Minibinder changes against a CheW-like domain from Methylococcales

The binder covered a largely nonpolar surface of a CheW-like domain-containing protein from Methylococcales, formed by a long loop, neighboring strands and the end of the chain. All structures here were modeled, so every effect on binding is a prediction rather than a measurement.

Target sequence, possibly one domain of the protein: MKVPAWIMSITDTVSVSVGEFELVHILTDTPVLFTVPTAPNYCQQVFVWQNKIIPVMNLATRFGLPEKSDNFIVSIFAYRTEKTEQIEYGALFLTATPSRIEVGNTQACPLSTNLTAWTPYIRCCFQDTKTKKATPILNLERLFASQNNL

Starting 71-residue binder: MLTEKEKEWLEILEILLEYMIKKGFSVKAIASAFKTQYKEKGGFSKKVLKEIFRKLKKAADDDDFEDFLDN

A model of the two together, with the target as the first chain:
Amino acid sequence: MKVPAWIMSITDTVSVSVGEFELVHILTDTPVLFTVPTAPNYCQQVFVWQNKIIPVMNLATRFGLPEKSDNFIVSIFAYRTEKTEQIEYGALFLTATPSRIEVGNTQACPLSTNLTAWTPYIRCCFQDTKTKKATPILNLERLFASQNNL
Amino acid sequence: MLTEKEKEWLEILEILLEYMIKKGFSVKAIASAFKTQYKEKGGFSKKVLKEIFRKLKKAADDDDFEDFLDN
């Protein structure tokens, strides 16, 4: 059985995935970004969307991947927190427009050893059929946990 | 009097102000962040900057804050 998901590039060589309903908006233009004092270097910027403050995270910076700071696409994600059961929002810098994929159980694979630091922030991994690369499925609640306490 | 574009900017900055206050940032840190945004990124006028500083001052209720704002 295959389930729909989104695959998203965060560097030239690294992709991540989220569930079908977790991607809520792809911004066609870069939003006005505002730098928040004392925020971590991988999540120093926020923007206003629908009267909400949306933090934007740079996963390449967070996990020490080679970065290119050329054209970014910003996408907005929604996830539910276990404690409050409220919908929360976060955003990611992406290097390309997200694509829809279908993922089956036979694609399950271990996380690559070079991605061990990701372990607390992913649900699981699958091998992408096109690239043959292990692709983590993000746990957005855990990823954005420190940004949600406001 | 503020233009329509300036009013739109002020609305955005008010949301950011409330956010940073709820995060517990000091008045000086918030003012510095707005000043830096104005200087490095621009996009809003000095009138808008003065208006958001006025709102920050009201939230702070701190006379020492005026000396910081006067440049």

The binder's first helix lay across target Val32, Phe34, Val36, Val48 and Ile53, while the following loop and second helix met the stretch from Leu33 to Pro37. Each mutant was built on and compared with the baseline, the best design up to then.

Given L16A+A33K+F34L+Q37L, predicted binding dropped sharply, and no reliable pose emerged. Binder Leu16 and Gln37 had both rested on target Phe34, with Gln37 also hydrogen bonding to the target's Leu33 backbone. Alanine offers less surface and leucine cannot make that side-chain bond, so either loss may have contributed.

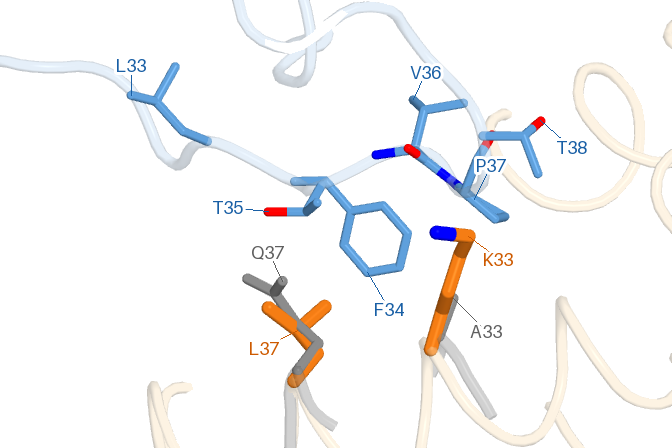
Q37L and A33K laid onto the earlier pose near target Leu33 to Thr38, with old side chains gray, new ones orange and target residues blue. Throughout, dashed lines are the polar contacts of just the one model drawn; the text goes by what most predictions agree on, which may be fewer bonds.

In the Y19L+M20R+K23Q+Q37R mutant, modeled recognition was far poorer, with no dependable placement. Binder Tyr19 had covered target Val36 and Ile53. Losing its ring while adding two arginines beside nonpolar surface plausibly spoiled the fit.

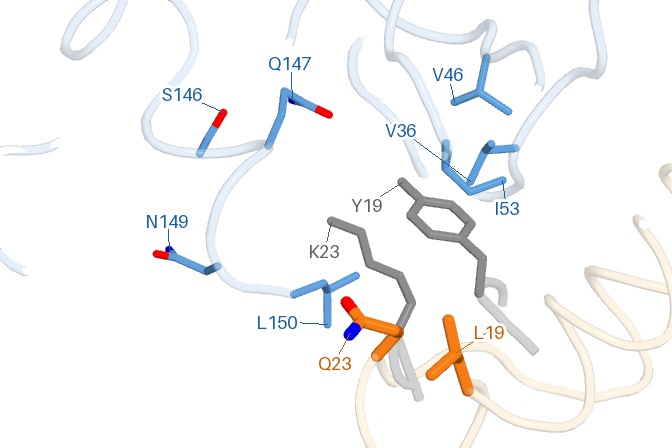
K23Q and Y19L laid onto the earlier pose near target Val36, Ile53 and Leu150.

Following Y19E+M20F+K22F+K23N, the complex was predicted to be much less stable, and its arrangement was uncertain. Glutamate put a charge where binder Tyr19 had met target Val36 and Ile53, a likely cost, though the other changes could have added to it.

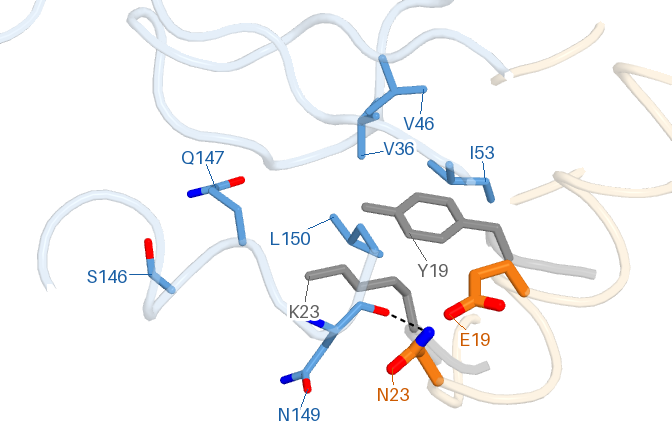
Y19E and K23N near target Val36, Ile53 and Leu150.

A33S+K57R was likely an improvement and became the baseline. In the second helix, binder Ser33 kept alanine's contact with target Pro37 and added a hydrogen bond to the target's Thr35 backbone. Binder position 57 made no steady contact in either form, so the small hydroxyl was the likelier cause, although it was not tested alone.

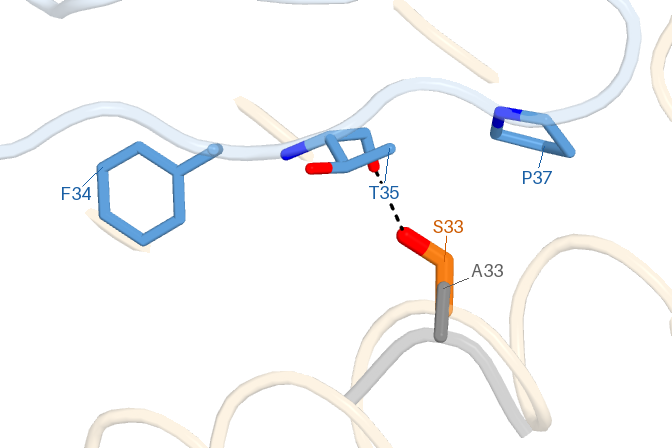
A33S beside target Phe34, Thr35 and Pro37.

With W9Y+L13R+Y19K+F25L, the binder was predicted to rank far below the baseline and had no clear pose. Binder Leu13 and Tyr19 had packed against target Phe34 and Ile53, respectively. Both became charged as two other contacting side chains shrank, probably stripping away too much nonpolar contact.

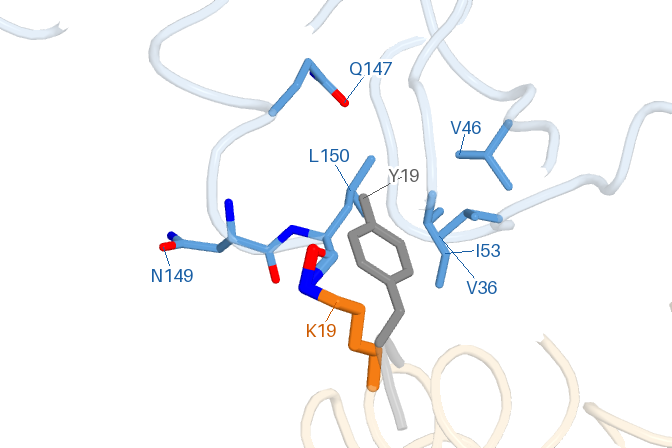
Y19K near target Val36, Ile53 and Leu150.

The read on L16K+M20I+K23Y+F25L was a probable large loss in affinity, without a credible complex. Lysine brought a charge to binder position 16, against target Phe34. The mutant also gave up the side chain of binder Lys23, which in this baseline bonded to the backbone of target Gln147 and Asn149.

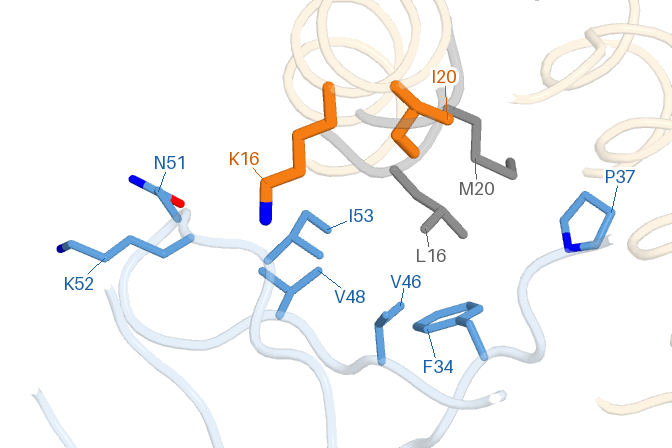
L16K and M20I laid onto the earlier pose near target Phe34, Pro37 and Ile53.

Given L13K+L16M+K23A+Q37I, computed binding fell steeply and the binder found no settled position. Binder Leu13, Leu16 and Gln37 had all touched target Phe34. Replacing them together, one with a charge, may have broken up the packing around that ring.

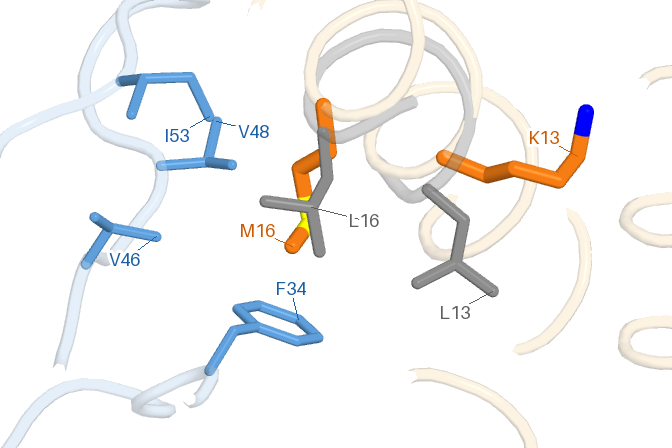
L16M and L13K laid onto the earlier pose near target Phe34, Val48 and Ile53.

In the I15Q mutant, predicted recognition was much poorer, and the pose became unreliable. Binder Ile15, in the first helix, had sat against target Val48, Asn51 and Ile53. This single change suggested that a polar amide was a poor partner for the mostly hydrophobic strand surface.

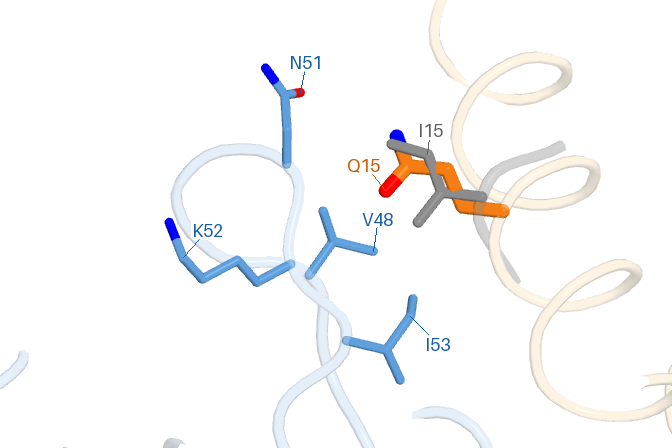
I15Q beside target Val48, Asn51 and Ile53.

Following I15T+M20L+A29L+S33H, the modeled complex was far less stable and poorly defined. Threonine made binder position 15 smaller and more polar. The other three changes all bordered target Pro37, where added bulk may have crowded the loop and cost binder Ser33 its backbone bond.

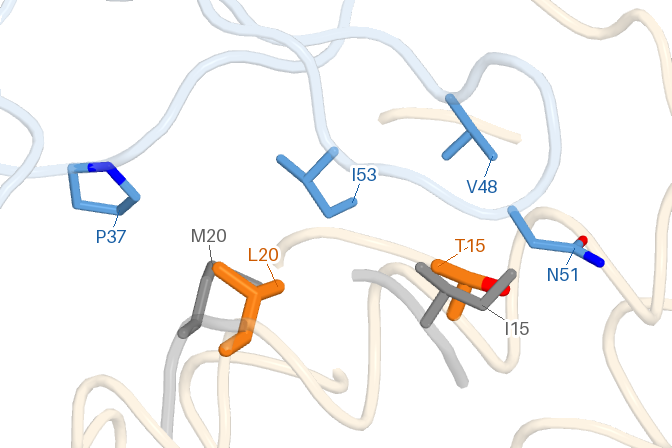
I15T and M20L near target Pro37, Val48 and Ile53.

L16V+K23M+Q37T+K41Q was likely a large improvement, and all four changes were carried forward. Binder Val16 and Thr37 still touched target Phe34, and the binder's own Phe34 now joined them, perhaps because the shorter side chains left room. Thr37 and Gln41 preserved the hydrogen bonds to the target's Leu33 backbone, and Gln41 also packed against that residue.

These gains came despite losses. Binder Met23 made no steady contact, Trp9 and Ile12 left target Phe34, and Ser33 left target Pro37. No one change could be credited.

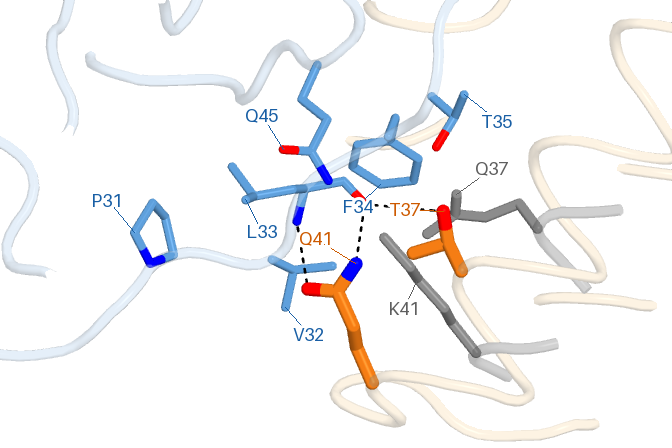
Q37T and K41Q beside target Leu33, Phe34 and Thr35.

With F25V, the binder was predicted to rank far above the baseline, which it replaced. In the loop after the first helix, binder Phe25 had touched target Val36 and Pro37, whereas valine touched Pro37 and Thr38. Binder Tyr19 and Met23 now reached target Val36, and the Met23 backbone bonded to target Thr38. Removing the ring apparently let the helix end settle closer. Leucine here had appeared only alongside new charges elsewhere, so its own effect was unknown.

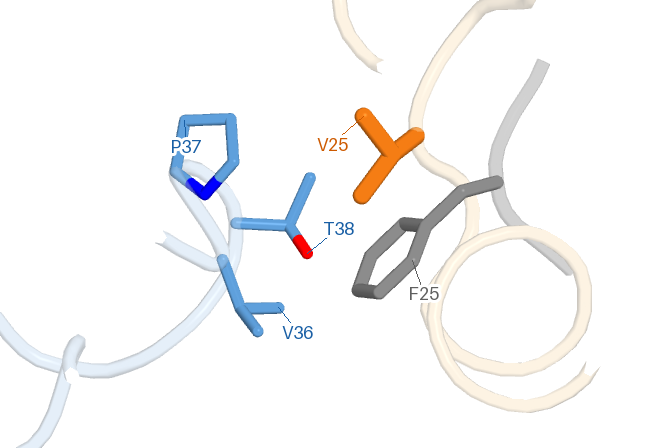
F25V beside target Val36, Pro37 and Thr38.

For I12M+V16M+K22I+M23L, the read was a probable steep loss in affinity, with no trustworthy pose. Binder Val16 had fitted against target Phe34, Ile12 against Val48, and Met23 against Val36 and Leu150. All three stayed hydrophobic, hinting that shape mattered as well.

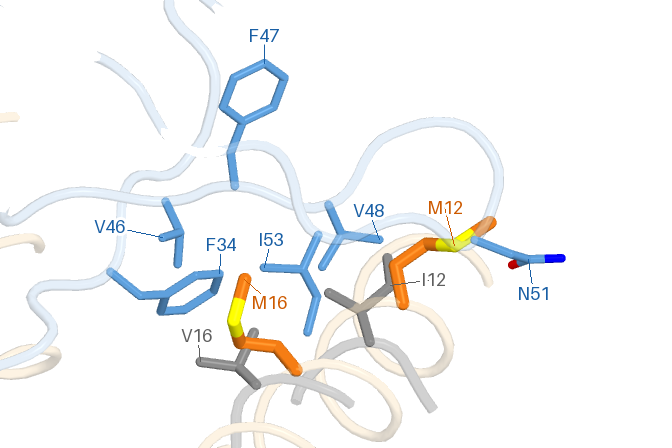
V16M and I12M near target Phe34, Val48 and Ile53.

Given I12K+V25E, predicted binding stayed about level, and the baseline was kept. Binder Lys12 still touched target Val48, presumably through its hydrocarbon stem. Glu25 packed along target Val36 to Thr38 and hydrogen bonded to the Thr38 side chain and backbone, while binder Met23 lost its bond there. The exchange may have roughly balanced.

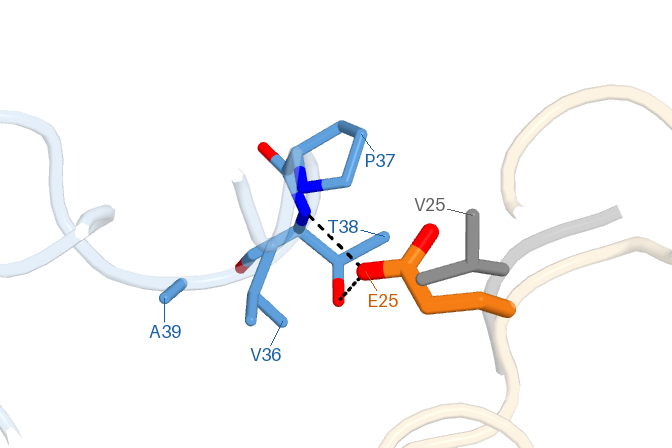
V25E beside target Val36, Pro37 and Thr38.

In the L13I+I15V+V16I+Y19D mutant, computed recognition was far poorer, leaving no convincing complex. Binder Tyr19 had by now spanned target Val36, Ile53 and Leu150, which a short, charged aspartate could hardly do. The milder changes facing target Phe34 and Val48 may also have mattered.

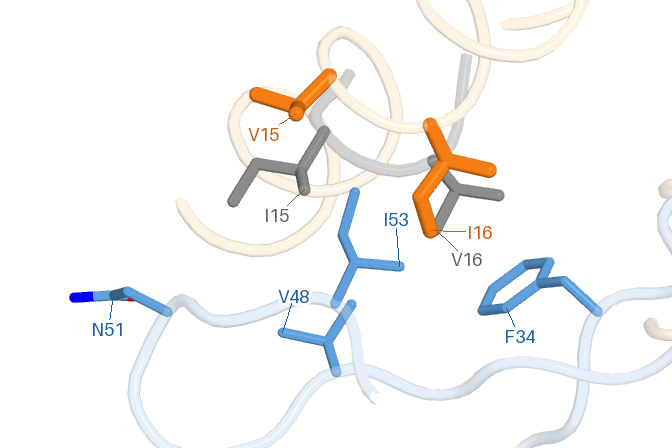
V16I and I15V near target Phe34, Val48 and Ile53.

Following G24L, the complex was predicted to be about equally stable, and the change was not kept. This binder loop position only grazed target Thr38 as either glycine or leucine, so the added side chain apparently found little to pack against.

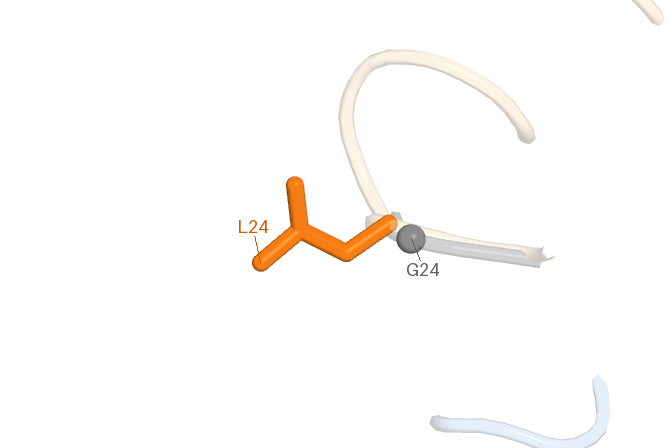
G24L, with no target residue close enough to be drawn.

L13M+V16A was likely a major setback. Both new binder residues still touched target Phe34, and binder Ile12 and Met20 also came into contact with it. However, Met20 left target Val36, and binder Phe44 lost its contact with target Phe34. Alanine may have underfilled the site, though the contacts did not clearly explain so large a drop.

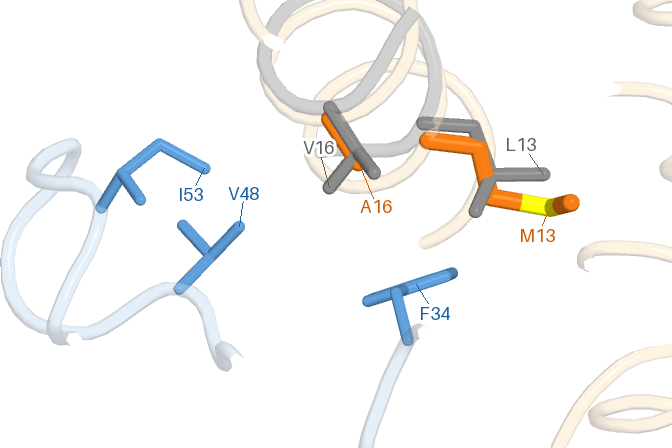
V16A and L13M near target Phe34, Val48 and Ile53.

With I15M+F68I, the binder likely ranked alongside the baseline, which stayed in place. Binder Met15 held on to target Val48 and Asn51 and traded Ile53 for Lys52, while binder position 68 remained without steady contact. Unlike glutamine, methionine is nonpolar, which probably explained its tolerance here.

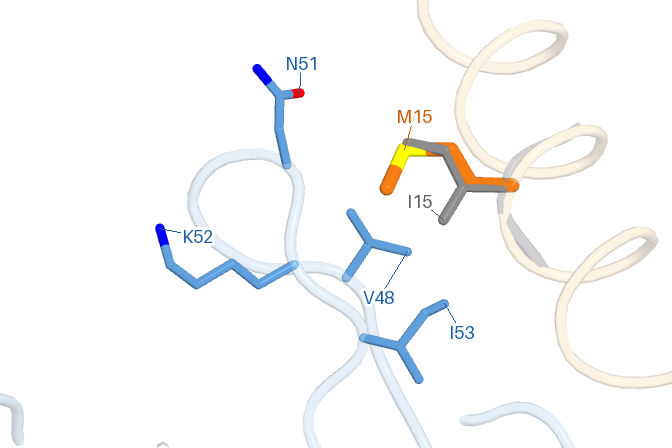
I15M beside target Val48, Asn51, Lys52 and Ile53.

The read on M20N+Q41M was a probable large loss in affinity, and the pose shifted. Binder Asn20 left target Val36 for Phe34 and Thr35, bonding to the Thr35 backbone. Binder Met41 lost both the packing and the backbone bond at target Leu33. The new bond apparently did not make up for those losses.

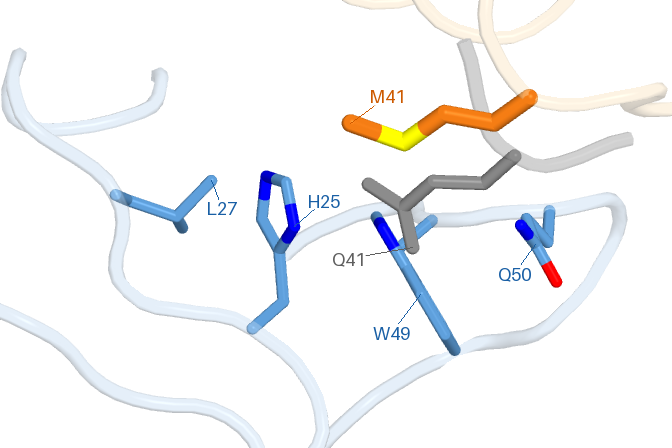
Q41M, with the old binder laid onto the new pose, near target His25, Leu27, Trp49 and Gln50.

The best design carried L16V+K23M+F25V+A33S+Q37T+K41Q+K57R. It had a confidently modeled interface and was predicted to bind far better than the start.

Final sequence: MLTEKEKEWLEILEIVLEYMIKMGVSVKAIASSFKTTYKEQGGFSKKVLKEIFRKLRKAADDDDFEDFLDN

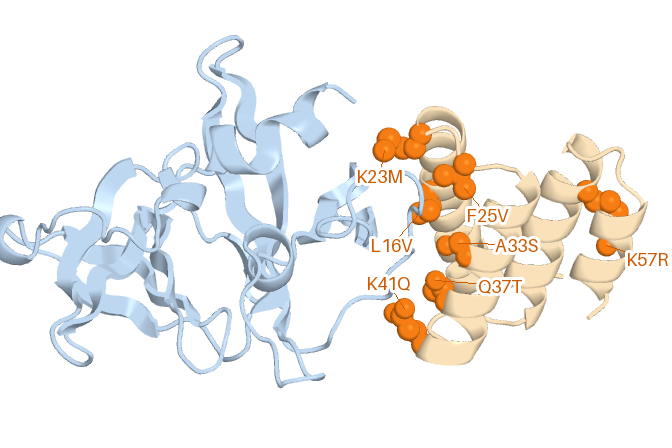
The final complex, with the target pale blue, the binder pale orange and side chains that differ from the start as orange spheres.

Overall, the predictions favored a close nonpolar fit around target Phe34, supplied by binder Leu13, Val16, Phe34, Thr37 and Phe44. They favored isoleucine or methionine at binder position 15 against the target strands, and Tyr19, Met20 and Met23 over target Val36. Valine was preferred to phenylalanine at binder position 25. Binder Ser33, Thr37 and Gln41 provided neutral polar side chains for the exposed backbone of target Thr35 and Leu33.

The models disfavored glutamine at binder position 15. They also disfavored mutants with charges at 13, 16 or 19, alanine at 16, or no hydrogen-bonding side chain at 37 or 41, though all of those carried other changes too. Charges at binder positions 12 and 25 together, and leucine at 24, were tolerated without predicted gain.